# Design review: a nanobody against the selenium metabolism protein YedF

The surface covered by this nanobody was part sheet and part helix. On the target, the bacterial selenium metabolism protein YedF, it ran from strands bearing a mixture of hydrophobic and polar side chains to a helical face with both positive and negative charges, and reached a loop near the C-terminus.

Target sequence: MNNVVDARGLSCPLPVLKAKEAIEKGDEKIEVLVDNNTALENVTRLAKSKGFAVVHQKSVEGDWQIFISREKS

Starting nanobody: DVQLVESGGGLVQAGGSLRLSCAASGFTFSDYNMYWGRQAPGKGREWVSGISERGSLAYYADSVKGRFTISRDNAKNTLYLQMNNLKPEDTALYYCAREKYGGSPEDYWGQGTQVTVSS

Predicted structure:
């Protein structure tokens, strides 16, 4: 089951903090929604620093969907 | 200089298959997420599929799930898109793109490769 973290409309640093909380819960797959490029970059950087793979796409509404999955060694 | 060169497009009948390639040069390919986009005549660009740096995570637009497979060969600096069970609505100019390091993707689609699916 994917954990969806909706961080649209939130200012720095809240999107990163919410993504960090989801990672620390131990979820293997996380989806984060953000509405600006700075949040996209910061969430991506955080997840990669924790050893997660990250892929994103721009939604039809123009927001970002960030798909985060634990990276295997 | 960063270069992304797409190939493998062509004319194919519905139900057919094609495999697209994207040859990358001028950067450390294995450090970047990669993705495929497409642009149909008279429409905006559409995100198709993306893949993480090591190939461990791939994601697809709903319209292509189960039919397309993205992959990469980091030893050959090449990104691939295997397209099966093609439909006329898949007709588009297909381009690959590199994610901007640490953030948004850059739009690198030079010529692209045309895929045309006939009924």
């Amino acid at each position: 089951m994917n954990n969806v973290v909706d961080a649209r409309g939130l200012s720095c640093p809240l999107p990163v903090l919410k993504a960090k909380e989801a990672i620390e819960k131990g979820d293997e797959k996380i989806e984060v929604l953000v509405d600006n490029n700075t949040a996209l970059e910061n969430v991506t950087r955080l997840a990669k620093s924790k050893g997660f793979a990250v892929v994103h796409q721009k939604s039809v509404e123009g927001d970002w969907q960030i798909f985060i999955s634990r990276e295997k060694s | 200089d960063v270069q992304l060169v797409e190939s493998g497009g062509g004319l194919v009948q519905a139900g057919g298959s094609l495999r697209l390639s994207c040859a990358a040069s001028g950067f450390t390919f294995s450090d970047y997420n990669m993705y495929w986009g497409r642009q149909a005549p008279g429409k905006g660009r559409e995100w198709v599929s993306g893949i993480s740096e090591r190939g461990s995570l791939a994601y697809y637009a709903d319209s292509v799930k189960g039919r397309f497979t993205i992959s990469r060969d980091n030893a050959k600096n090449t990104l691939y898109l295997q397209m099966n069970n093609l439909k006329p609505e898949d007709t588009a100019l297909y381009y690959c793109a590199r994610e901007k390091y640490g953030g948004s993707p850059e739009d690198y689609w030079g010529q692209g490769t045309q895929v045309t699916v006939s009924s």

Every structure described here, and every gain, loss or lack of effect, was estimated by computation and not measured.

In the starting model, the binder's CDR2 placed L57 and Y59 against the target's strands, while its E53 formed a salt bridge with target K48 and its S56 hydrogen-bonded to target E71. Binder N33, in CDR1, bonded to the backbone of target V54, and framework W47 rested on target Q57. From CDR3, E99 engaged target H56 and P105 lay against target W64. Each variant was made from, and compared with, the best design at that point, called the incumbent.

## The target's strands, from CDR2 to CDR1

The first variant, L57->F in CDR2, was predicted to be deleterious. The leucine had nestled among target A53, V54, V55, F67 and S69, a largely hydrophobic patch. With phenylalanine, the nanobody could not be placed reliably, so there were no new contacts to examine. The patch may suit a branched aliphatic side chain better than a larger, rigid ring.

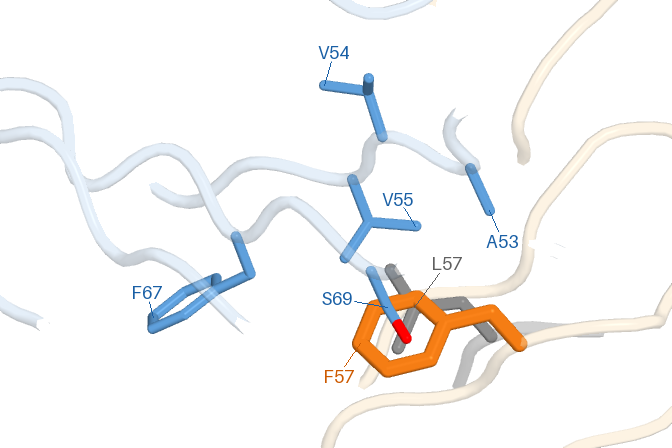
The binder's L57->F mutation is shown with the old side chain in gray, the new one in orange, and target A53, V54, V55, F67 and S69 in blue. Throughout, dashed lines are the polar contacts of just the one model drawn; the description keeps to bonds found in a majority of the models.

Pairing N33->W in CDR1 with R54->E in CDR2 made predicted affinity fall. Binder N33 had bonded to the backbone of target V54, whereas binder R54 had only grazed target E71, K72 and S73. The variant had no dependable binding geometry. Tryptophan may have crowded the strand, or glutamate may have been repelled by target E71, but the effects could not be separated.

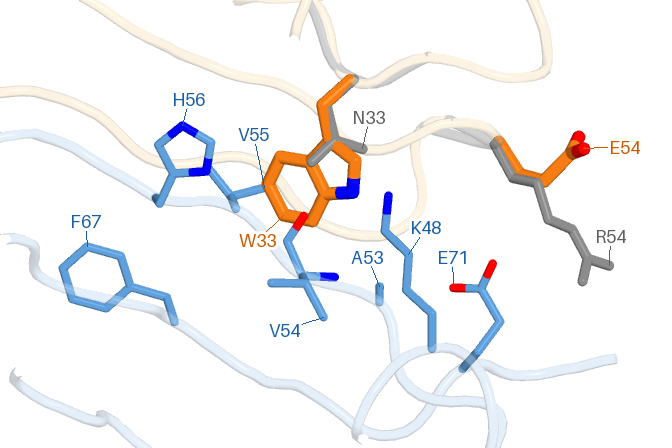
The N33->W and R54->E variant is overlaid on the earlier design's pose, near target K48, V54, H56 and E71.

E99->Q, in CDR3, was predicted to be neutral and was not kept. The glutamate had leaned on target H56 and hydrogen-bonded to it. Glutamine preserved the packing and bonded to that residue's backbone, which suggested that the negative charge was dispensable in this setting.

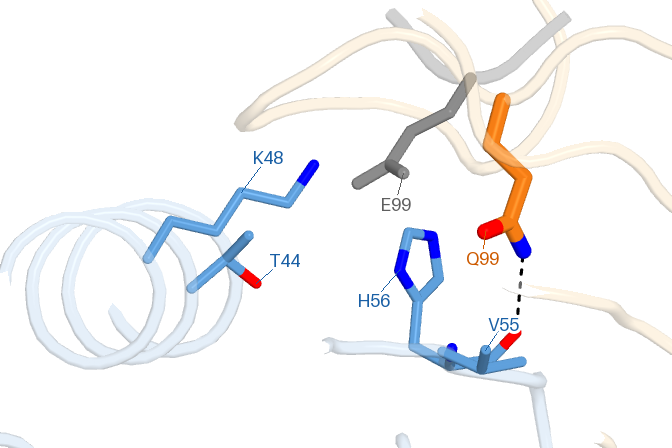
Binder E99->Q appears beside target T44, K48, V55 and H56.

With N33->L in CDR1, predicted affinity stayed about level. The leucine side chain could not reproduce the hydrogen bond to the backbone of target V54, and only brushed target V54 and H56. That bond apparently contributed little net benefit, perhaps because polar groups must give up their bonds to water in order to pair.

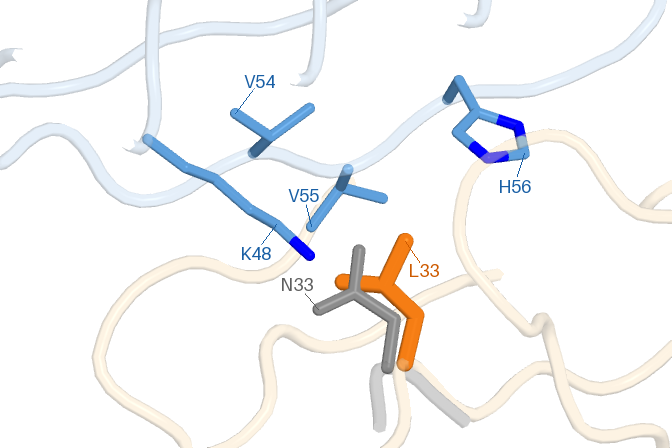
Binder N33->L is drawn with target K48, V54, V55 and H56.

Removing the same side chain altogether, by N33->G, was also predicted to be neutral. Glycine lost the bond to target V54 and made no lasting contact of its own, further evidence that the asparagine was not essential. Neither leucine nor glycine was carried forward.

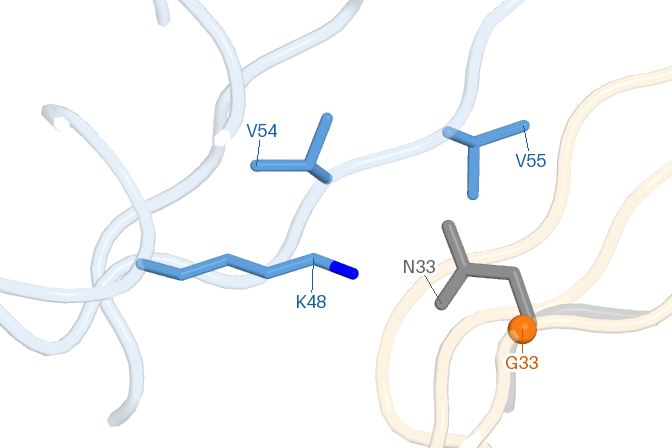
Target K48, V54 and V55 are shown around the binder's N33->G mutation.

## The charged helix and the C-terminal loop

Predicted affinity fell with E53->S in CDR2. The glutamate had formed the salt bridge with K48 on the target's helix, and the serine variant yielded no trustworthy complex. Serine is shorter and uncharged, so loss of that ion pair was the likeliest explanation.

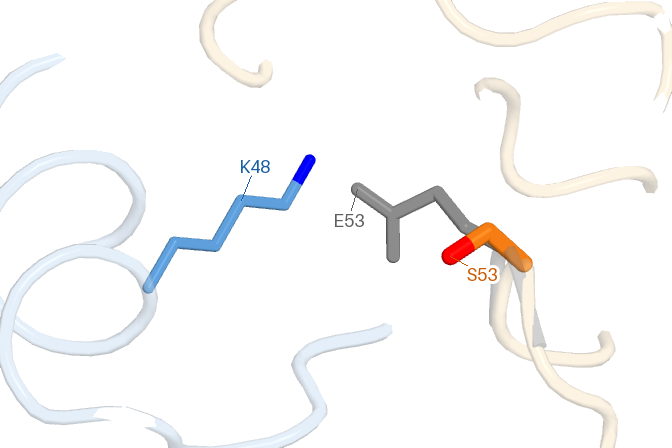
Binder E53->S is shown with target K48.

A variant combining N33->W in CDR1 with G103->H in CDR3 was predicted to be deleterious. It replaced the asparagine bonded to target V54 and a glycine that had skimmed target L40, E41 and H56. Its position on the target was uncertain. Both variants containing W33 had now fared poorly, consistent with a size limit there, although tryptophan was never tested alone and histidine could also have disturbed CDR3.

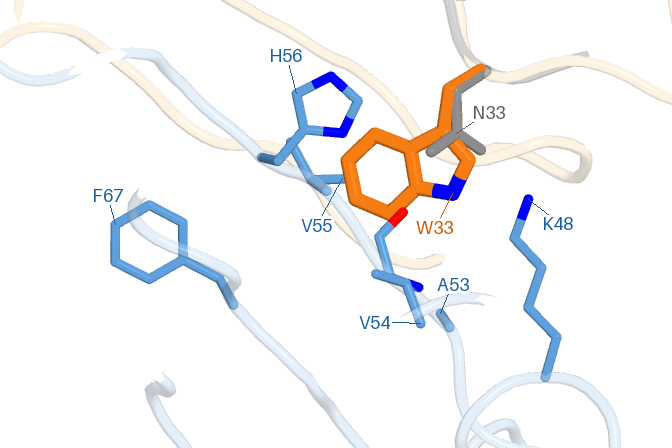
Binder N33->W, with the variant superimposed on the earlier design's pose, is seen among target K48, A53, V54, V55, H56 and F67.

When S56->R in CDR2 was joined by G102->R in CDR3, predicted affinity fell. The serine had hydrogen-bonded to target E71, and the glycine had lain in slight contact with target E41 and R45. Neither arginine could be assigned contacts, since the model did not settle on a credible arrangement. Their bulk, or added positive charge near target R45 and K72, may have been responsible.

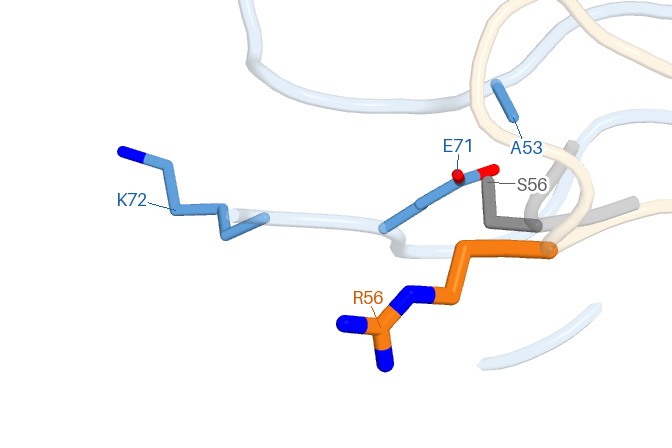
Binder S56->R appears with target A53, E71 and K72.

At the same positions, S56->H with G102->E was predicted to be deleterious as well. The serine that bonded to target E71 and the glycine near target E41 and R45 were again replaced, and again no reliable complex emerged. Opposite charges at binder position 102 had thus both accompanied a loss, but the mutations at position 56 could have explained either result. The starting design remained the incumbent.

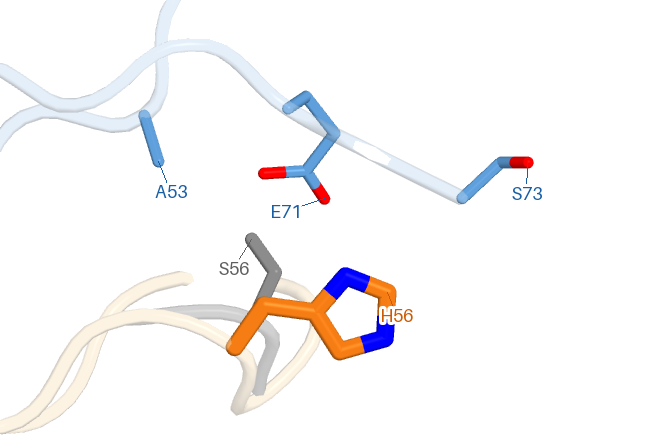
Binder S56->H is drawn beside target A53, E71 and S73.

## CDR3 and CDR1 around target H56 and K48

D107->Y, in CDR3, was predicted to be beneficial. The aspartate had made no consistent contact with the target, whereas tyrosine both lay against target H56 and hydrogen-bonded to it. Its longer reach, aromatic ring and hydroxyl plausibly suited a histidine, which offers a flat face as well as polar nitrogens. Elsewhere in the loop, binder Y101 gained packing and a hydrogen bond with target E41, and the backbone of binder S104 bonded to target H56. Some of the benefit may therefore have come from better seating of CDR3 as a whole. This variant became the incumbent.

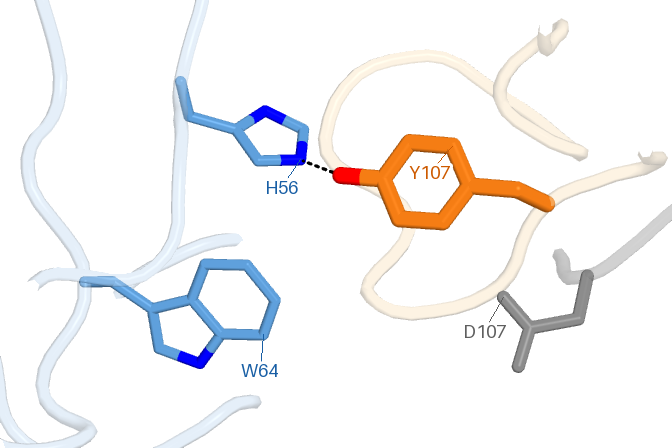
Binder D107->Y is shown with target H56 and W64.

On that background, N33->T in CDR1 and G102->T in CDR3 were introduced together, and predicted affinity rose. Binder position 33 exchanged its bond to the backbone of target V54 for one to target K48. Binder G102 had by then been only lightly touching target T44 and K48, and its replacement packed against the lysine. Binder Y35 also gained contact with target V55. Threonine carries a hydroxyl and a methyl group, which may have matched the lysine's charged tip and aliphatic stem. Neither mutation could be credited alone, and both joined Y107 in the new incumbent.

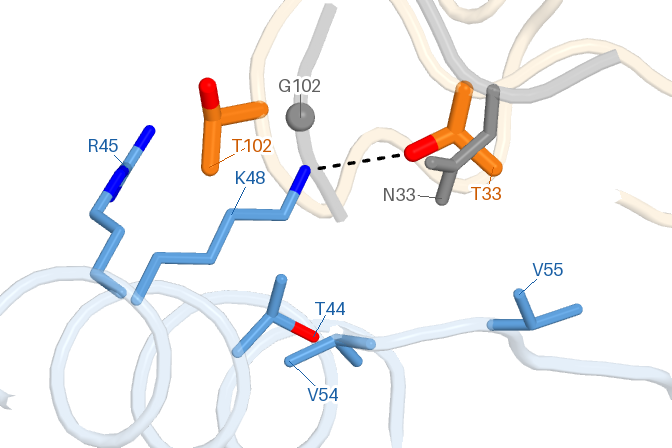
Binder N33->T and G102->T appear with target T44, R45, K48, V54 and V55.

## CDR2 along the target's loop and sheet

The CDR2 double mutation S56->D and L57->F was predicted to be deleterious. Aspartate lost the hydrogen bond to target E71 and made only glancing contact with target E71 and K72, possibly because the carboxylates repelled each other. Phenylalanine still covered target A53, V55, F67, I68 and S69, but lacked the leucine's contact with target V54. A new bond from binder T33 to the backbone of target V54 was evidently not enough to compensate.

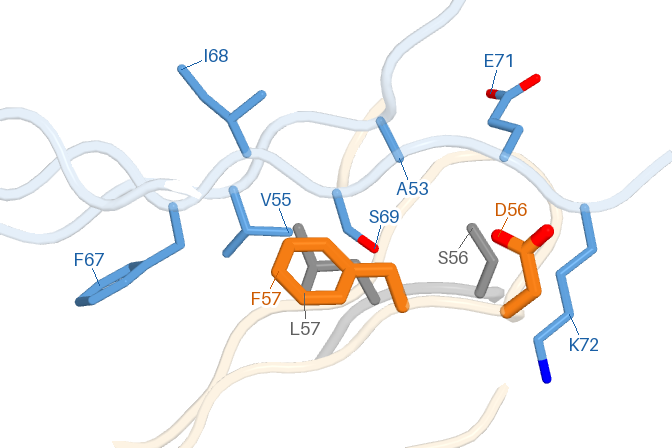
Binder S56->D and L57->F are drawn with target residues including V55, F67, S69, E71 and K72.

Tested alone, S56->R made predicted affinity fall. Arginine lay along target E71 and bonded to the backbone of target K72, but the serine's hydrogen bond to E71 was gone. This variant isolated a cost at binder position 56. A short hydroxyl side chain may have served better than a long, flexible one, even one whose charge complemented the glutamate.

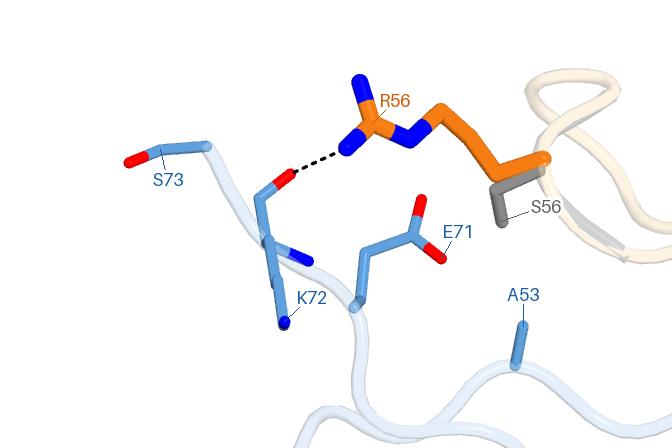
Target A53, E71, K72 and S73 are shown around binder S56->R.

Reverting T33->N in CDR1 while making L57->F in CDR2 was predicted to be strongly deleterious. Asparagine gave up the bond to target K48 and returned to the backbone of target V54. Phenylalanine retained target V55, F67 and S69 but lost A53, V54 and I68. Weakening the helix and sheet contacts together might explain the size of the drop, though the share of each mutation was unknown. Every variant containing F57 had done worse than its parent.

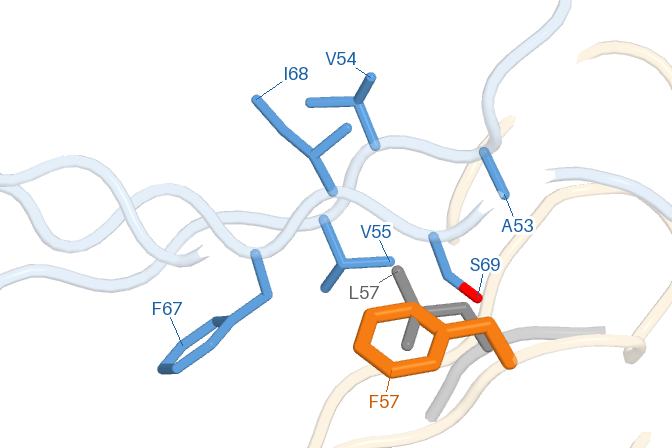
Binder L57->F is seen against target A53, V54, V55, F67, I68 and S69.

Predicted affinity fell sharply with G50->M, at the start of CDR2. The glycine had been in marginal contact with target V55, and the methionine variant could not be positioned with any certainty. A glycine with little contact can still matter because it leaves room. Methionine may have obstructed the approach of the target's strand or displaced neighboring binder side chains.

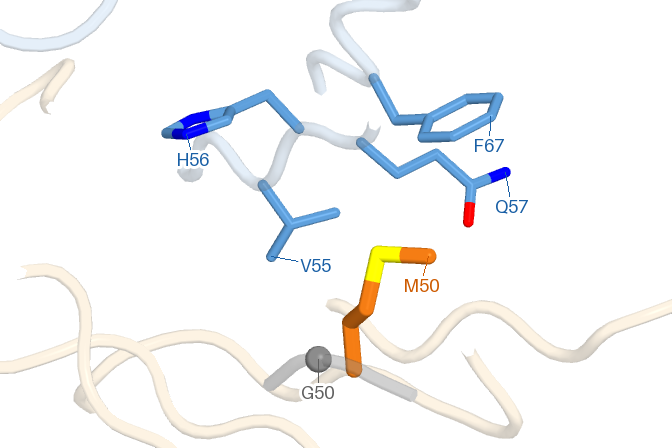
Binder G50->M appears with target V55, H56, Q57 and F67.

Y59->H, also in CDR2, was predicted to be beneficial and was kept. In the incumbent, the tyrosine had hydrogen-bonded to target Q57 and rested against both Q57 and F67. Histidine preserved the bond and the contact with target F67 but no longer packed against Q57. The contacts did not explain the gain, although a smaller polar ring may have fitted more comfortably.

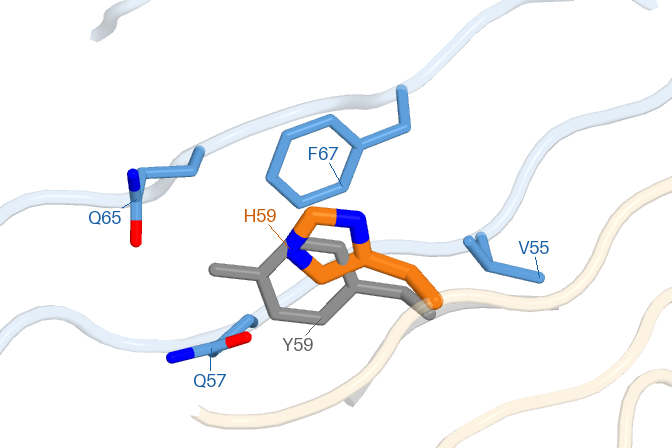
Binder Y59->H is drawn beside target V55, Q57, Q65 and F67.

## The whole interface

The best design carried N33->T, Y59->H, G102->T and D107->Y. Its predicted affinity was far higher than that of the starting nanobody, and its interface was modelled with moderate confidence.

Final nanobody: DVQLVESGGGLVQAGGSLRLSCAASGFTFSDYTMYWGRQAPGKGREWVSGISERGSLAHYADSVKGRFTISRDNAKNTLYLQMNNLKPEDTALYYCAREKYTGSPEYYWGQGTQVTVSS

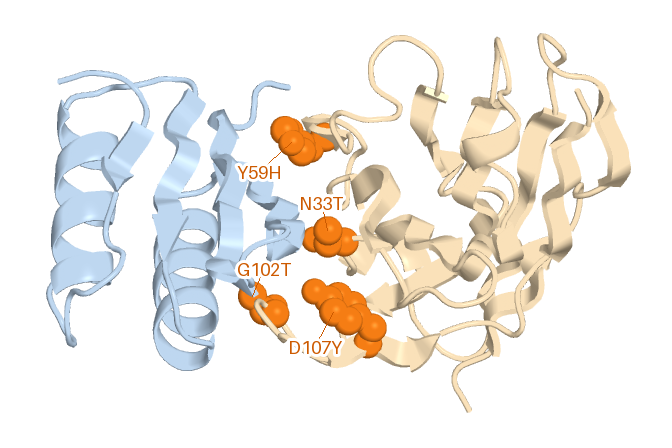
The final complex is shown with the target in pale blue, the binder in pale orange, and the side chains that differ from the start as orange spheres.

On the target's sheet, the predictions favored leucine at binder position 57 for the hydrophobic patch around target V55 and F67, and histidine at position 59 to span target Q57 and F67. Target H56 was best served by aromatic side chains able to hydrogen-bond, supplied by binder Y107 and Y35. Binder W47 covered target Q57 and K58, binder P105 met target N37, E41 and W64, and binder Y101 engaged target E41, although these residues, like Y35, were never varied.

On the helix, the predictions favored surrounding target K48 with acidic and small polar side chains: glutamate at binder position 53 and threonines at 33 and 102, which were tested only as a pair. Binder E99 also formed a salt bridge with that lysine in the final model, so its earlier tolerance of glutamine might no longer hold. At the target's loop, serine at binder position 56 remained the preferred partner for target E71.

The clearest changes to avoid, by these predictions, were methionine in place of binder G50, loss of the acid at 53, arginine at 56 and phenylalanine at 57. Tryptophan at 33, glutamate at 54, histidine or aspartate at 56, charged residues at 102 and histidine at 103 were disfavored only in combinations, so the case against each was less certain.